Interviewer: The target is an HTH hxlR-type domain-containing protein from Actinomycetes.

Target sequence: MIHEPRSSCPINRCLEALGDQWSLLILRDIALHDRRSFREILGGNAEHISAPVLSRRLTDLTTSGFLTKVDAPRGKQGRYSLTDLGLATIPLLVELSRLGGLIDPATEDADGLLTMDDAEIKERTEALRARHLGSAG

Starting minibinder: MTFRELFEELKKSKPMSIVFKALIDFTEDDDVYELLFRGHKEYKNDPDVTDEDNIDFLYNLIDEFEN

Here is the predicted structure of the unmutated complex.
């Protein structure tokens, strides 16, 4: 549950929504690694998120409007899709990767974020938009 | 008795460790068993996991199992 904002600063509102250790990494897993279900994210997360934390963070991201969830038949997993707000985090992930590399030069750009120019970022974002908002993919 | 009915009754008065153990013993679905067992082990080994995280996890699992 999100409490009343501490201030009207938009940076603060971003941190209140995404400022834990997991929310942006979950969005990375969905956007960049095409992990669309609870089990796919749980099994693929490089930072080893626990199942209860992942569940709560996915619920919060969905309630906050970054994701939608399409329910599945019994015994099958629901699928998560990025919304336009979720897609808007992609430039932020690029900047986090850039800053992370400045903080620690031993980091690796495994997702190729630092080699993409603005046009490439736009193209990949539009492809993701089509996949996530245009169909149950 | 359903999975949901058992969970709702237990969470009223039992600590999360007992809730997880009872649900693990109740399920006959291998996929549900695996997630319950993993979640139980992880919350016990991670002091940052809250009861609210566990409750959310268990409700979401029950919803997927019962749908």
């Amino acid at each position: 549950m999100i409490h009343e904002p501490r201030s009207s600063c938009p940076i603060n509102r971003c941190l209140e929504a995404l400022g834990d250790q997991w929310s942006l990494l979950i969005l990375r897993d969905i956007a960049l690694h095409d992990r669309r279900s609870f089990r796919e994210i749980l099994g693929g997360n490089a930072e080893h998120i626990s199942a209860p934390v992942l569940s709560r963070r996915l619920t919060d991201l969905t309630t906050s409007g970054f994701l939608t969830k399409v329910d599945a038949p019994r015994g099958k997993q629901g699928r998560y899709s990025l919304t336009d707000l979720g897609l808007a985090t992609i430039p932020l992930l690029v900047e986090l990767s850039r800053l992370g590399g400045l903080i620690d030069p031993a980091t690796e750009d495994a997702d190729g974020l630092l080699t993409m120019d603005d046009a490439e970022i736009k193209e990949r974002t539009e492809a993701l938009r089509a996949r996530h908002l245009g169909s149950a993919g | 008795m359903t999975f949901r009915e058992l969970f709702e009754e237990l969470k009223k008065s039992k600590p999360m460790s007992i809730v997880f153990k009872a649900l693990i013993d109740f399920t006959e679905d291998d996929d549900v068993y695996e997630l319950l067992f993993r979640g139980h082990k992880e919350y016990k080994n991670d002091p940052d996991v809250t009861d609210e995280d566990n409750i959310d996890f268990l409700y979401n699992l029950i919803d997927e199992f019962e749908n």

Designer: All structures and outcomes here are model predictions, untested by experiment.

Interviewer: The first trial is Y43L, in the binder's third helix, where the tyrosine grazes target P52. What happens?

Designer: It ranks far lower, and the model cannot place the binder reliably. So faint a contact hardly explains that; the ring may support the binder's own fold.

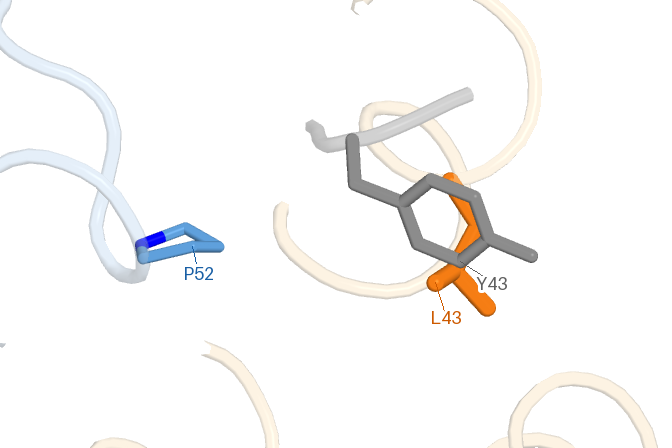
Y43L beside target P52, with the old side chain gray, the new one orange and target residues blue. Each close-up shows one of several predicted models, with close polar atoms joined by dashes; some don't hold up in repeat predictions, and the text doesn't count them.

Interviewer: What about N67V? The binder's last residue brushes target R74.

Designer: The calculation strongly disfavors it, leaving the binding arrangement uncertain. A hydrophobic side chain may suit this chain end poorly.

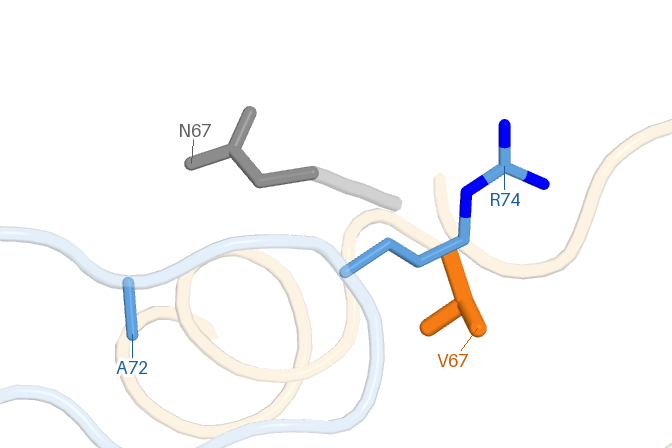
N67V laid onto the earlier pose, near target A72 and R74.

Interviewer: D53E lengthens an acid in the fourth helix. The aspartate rests against target P52 and R56 and forms salt bridges with R56 and R57.

Designer: It underperforms badly in silico, with no dependable docking. The charge is unchanged, so the extra carbon probably pushes the carboxylate out of position.

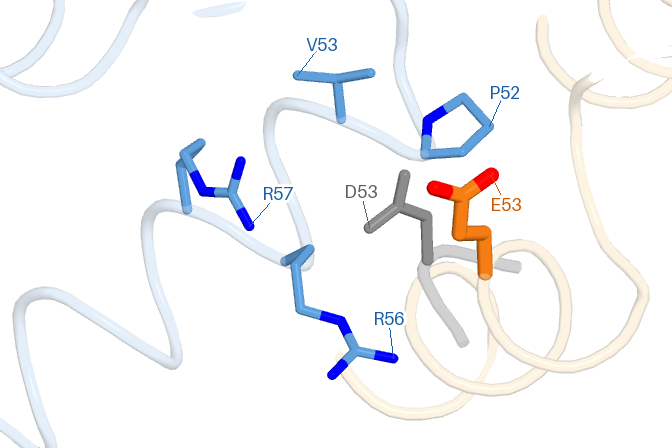
D53E with target P52, V53, R56 and R57.

Interviewer: And D31E, in the third helix? That aspartate has a backbone hydrogen bond with target R39.

Designer: It ranks about the same and is not kept. The glutamate only skims target R39 and G75, and salt bridges from binder E34 to R39 and binder E64 to target K69 disappear. Those bridges seem individually dispensable.

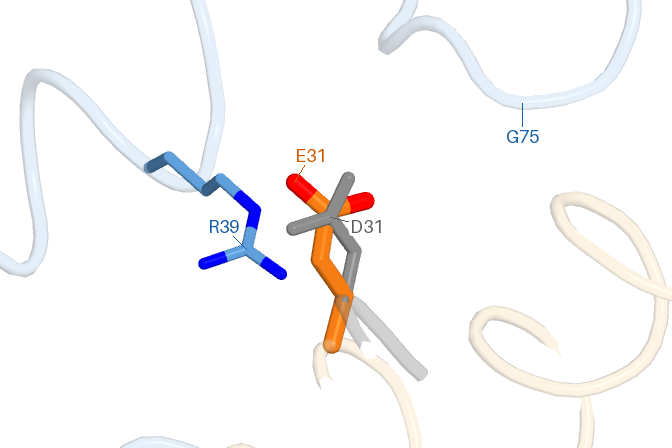
D31E near target R39 and G75.

Interviewer: F20Y adds a hydroxyl to a second-helix residue that has no lasting contact with the target.

Designer: The calculation favors it, and it becomes the working design. The tyrosine just reaches target P52, while binder E64 loses its bridge to target K69. These contacts leave the gain largely unexplained.

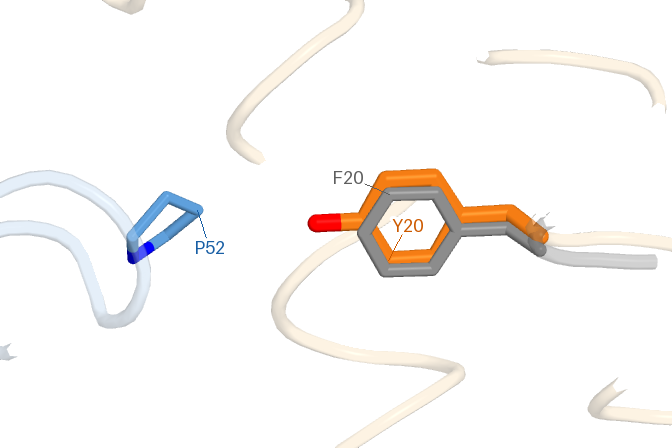
F20Y near target P52.

Interviewer: Next is N67F. In the working design, this asparagine shares a backbone-to-backbone hydrogen bond with target R74.

Designer: It ranks lower. The phenylalanine finds no stable partner, although binder E66 now leans on R74. With valine also disfavored, this end seems to prefer a polar residue.

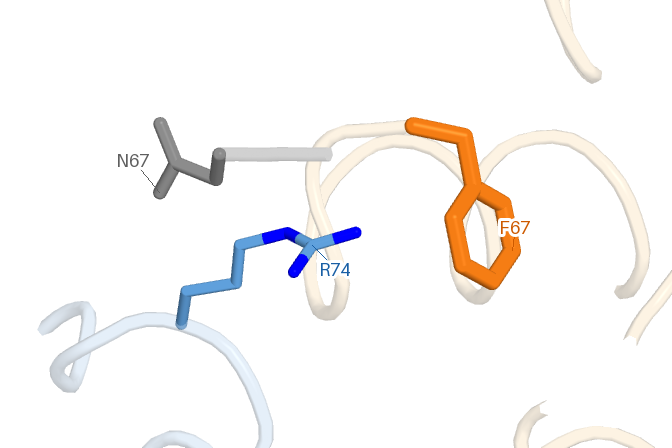
N67F near target R74, with the old binder laid onto the new pose.

Interviewer: How does R38K fare? This third-helix arginine lies against target L42.

Designer: It is heavily disfavored. Lysine still meets L42, and binder D53 gains a salt bridge to target R56, so the contacts don't explain the drop. Arginine's broad, flat tip may offer something that charge alone cannot.

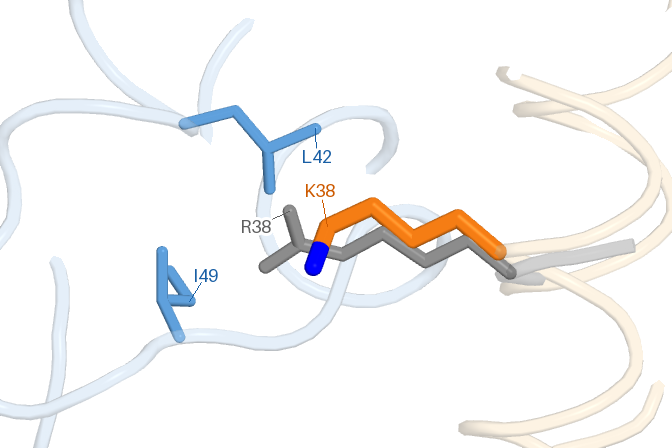
R38K with target L42 and I49.

Interviewer: D46H is in the loop between the binder's third and fourth helices, where the aspartate lightly touches target S50.

Designer: It ranks far lower, and no trustworthy complex emerges. A small acid may shape this loop or accept a hydrogen bond in a way that the bulkier histidine cannot.

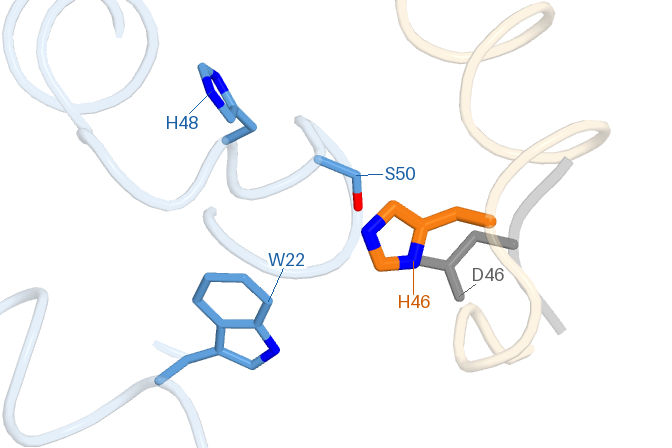
D46H with target W22, H48 and S50.

Interviewer: In the same loop, V49G removes a side chain that sits against target P52.

Designer: It underperforms by a wide margin. Glycine merely brushes target V53, though binder D46 gains a hydrogen bond to target S50 and binder N54 meets P52. Losing valine's hydrophobic cover and loosening the loop probably cost more.

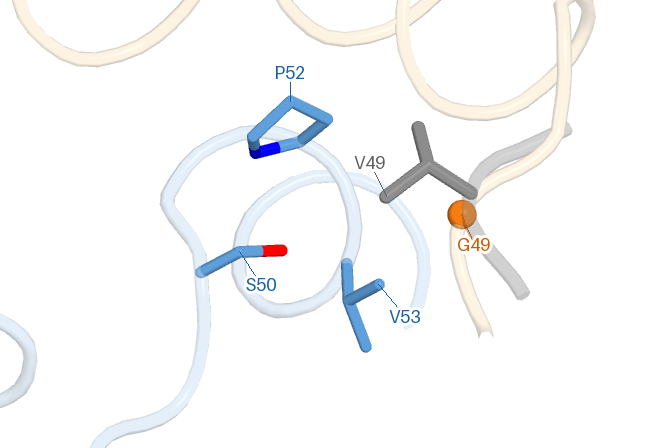
V49G with target S50, P52 and V53.

Interviewer: What of L35F, in the third helix? The leucine lies along target R39.

Designer: The calculation disfavors it. The ring contacts both F38 and R39 on the target, and binder D31 gains a salt bridge to R39. Despite the added contacts, the ring may be too bulky here.

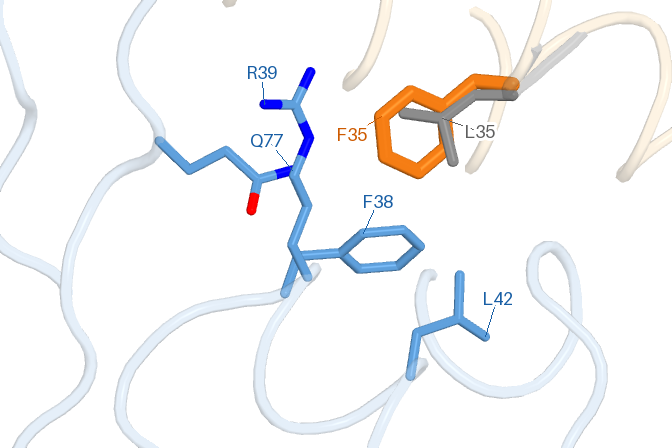
L35F with target F38, R39, L42 and Q77.

Interviewer: E42Q neutralizes a third-helix glutamate that rests on target S50 and hydrogen-bonds to the backbone of target A51.

Designer: It ranks much lower, with the binder's placement left in doubt. A51 sits at the start of a target helix, where exposed backbone NH groups welcome negative charge. A neutral amide is probably a poor substitute.

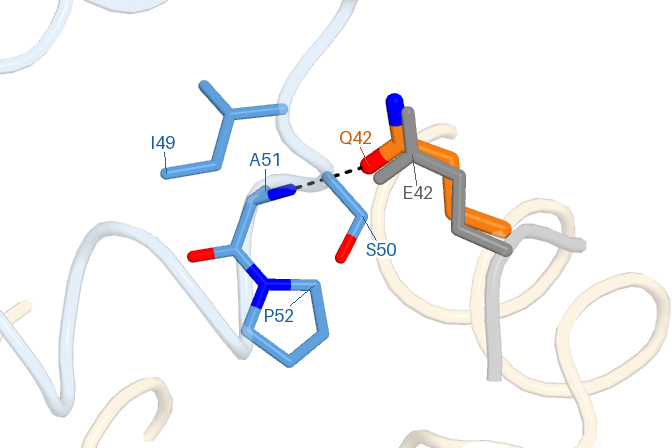
E42Q with target I49, S50, A51 and P52.

Interviewer: D48E lengthens a loop residue that makes no consistent contact with the target.

Designer: It outperforms the working design in silico and is carried forward alongside F20Y. The glutamate grazes target W22, and binder D53 gains a salt bridge to target R56. The extra reach may help, though the direct contact is slight.

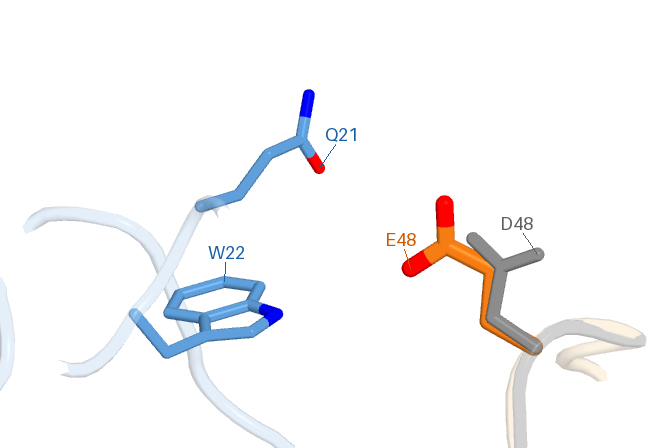
D48E near target Q21 and W22.

Interviewer: Then F57Q, in the fourth helix. The phenylalanine nestles among target F38, A51, P52 and S55, with a backbone hydrogen bond to S55.

Designer: It is strongly disfavored, and the model settles on no reliable arrangement. The ring likely anchors the binder in a mostly hydrophobic patch that polar glutamine cannot fill.

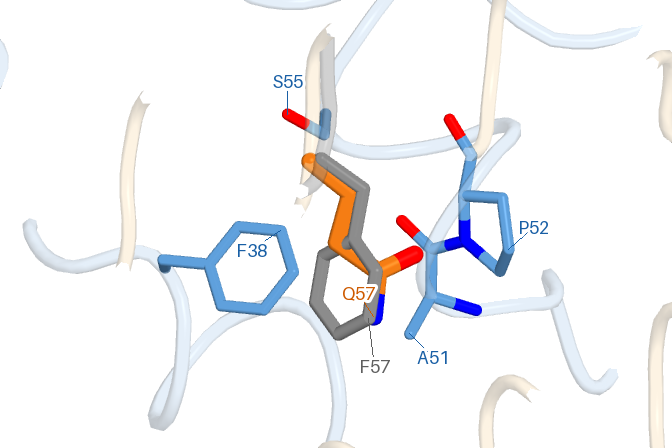
F57Q laid onto the earlier pose, with target F38, A51, P52 and S55.

Interviewer: R38K comes up again, now with D48E present. The arginine still rests against target L42.

Designer: It ranks lower, though less sharply than before. Lysine again keeps the L42 contact, so the preference for arginine holds in both backgrounds without an evident cause.

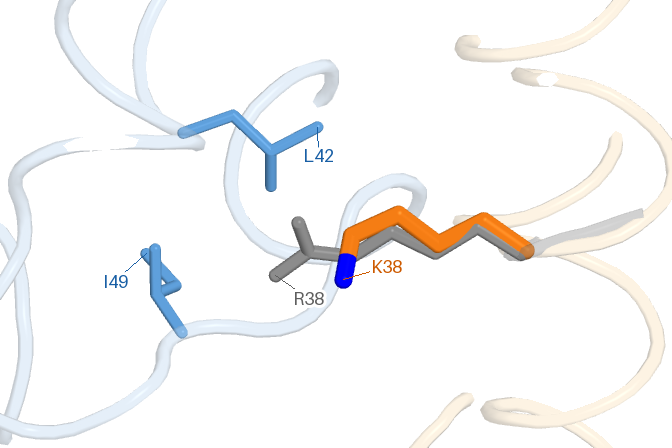
R38K in the D48E background, with target L42 and I49.

Interviewer: What about D53S? The aspartate now contacts target P52, V53 and R56, with salt bridges to R56 and R57.

Designer: It underperforms severely. Serine stays against P52 and R56 but forms neither bridge. Binder D56 and N60 lose hydrogen bonds to the target's R56 backbone and T59, respectively, while binder D46 gains one to target S50. Taken with D53E, this suggests that both charge and length matter.

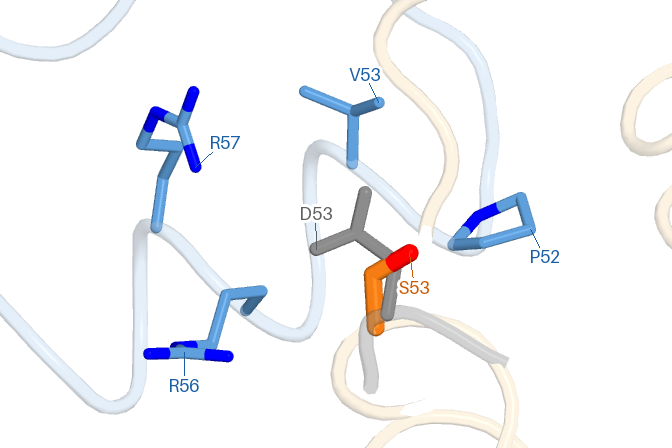
D53S with target P52, V53, R56 and R57.

Interviewer: E42D shortens the acid that lies on target S50 and bonds to the A51 backbone.

Designer: It ranks higher and joins the working design. Aspartate keeps both contacts. Binder D31 gains a salt bridge to target R39, binder L35 reaches target F38, and binder D46 hydrogen-bonds to S50. Unlike glutamine, aspartate preserves the charge, and its shorter reach may seat the binder more snugly.

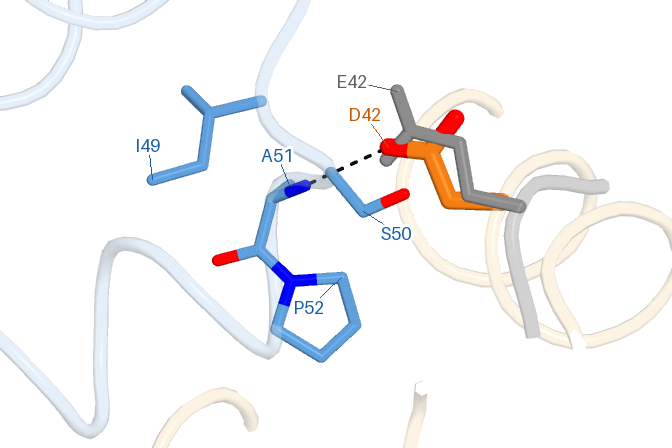
E42D with target I49, S50, A51 and P52.

Interviewer: And D56V, in the fourth helix? The aspartate hydrogen-bonds to target S55, T59 and the backbone of R56, and also lies against R56.

Designer: The ranking is essentially unchanged, so aspartate stays. Valine keeps only the packing against R56, and binder F57 loses its backbone bond to S55. Binder E48 now rests on target W22 and hydrogen-bonds to it, which may offset the losses.

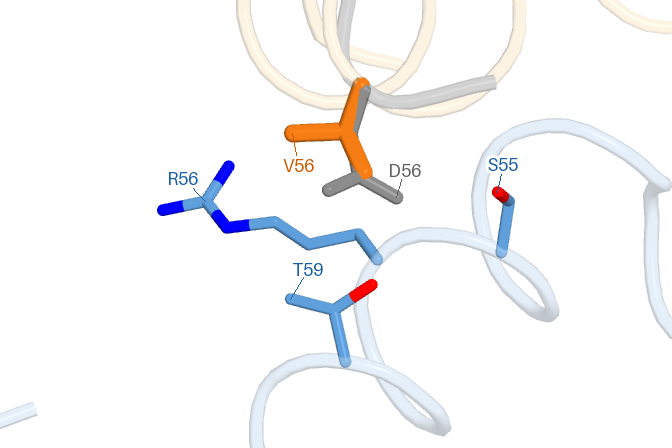
D56V with target S55, R56 and T59.

Interviewer: Which design is best overall?

Designer: The one carrying F20Y, E42D and D48E. It ranks far above the start, and its interface is predicted with confidence.

Final sequence: MTFRELFEELKKSKPMSIVYKALIDFTEDDDVYELLFRGHKDYKNDPEVTDEDNIDFLYNLIDEFEN

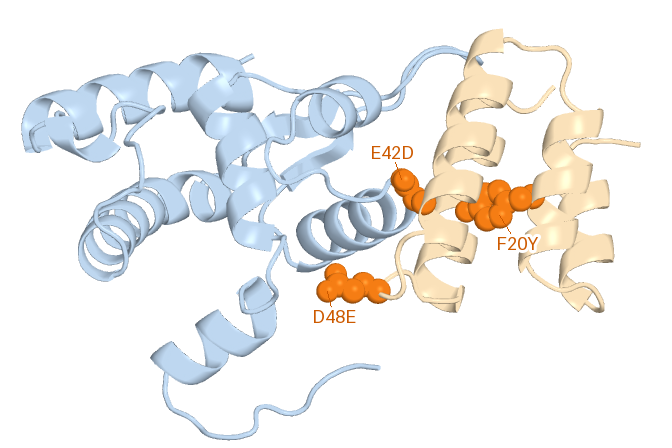
The final complex, with the target pale blue, the binder pale orange and the changed side chains as orange spheres.

Interviewer: What does this target want from a binder?

Designer: The predictions favor hydrophobic cover around target F38, A51 and P52, supplied by the binder's aromatic F57 with V49 and L35 alongside. They favor short acids at binder positions 42, against the target's A51 backbone, 46, by target S50, and 53, facing target R56. Arginine is preferred at binder position 38, over target L42. At the margins, the binder does better with tyrosine at 20 and 43 and glutamate at 48, for less clear reasons, while 31 and 56 each tolerate the substitution tried.

The calculations argue against removing the charge at 42 or 53, lengthening 53, making 57 polar, stripping the side chain from 49, adding a ring at 35 or 46, or making the binder's last residue hydrophobic.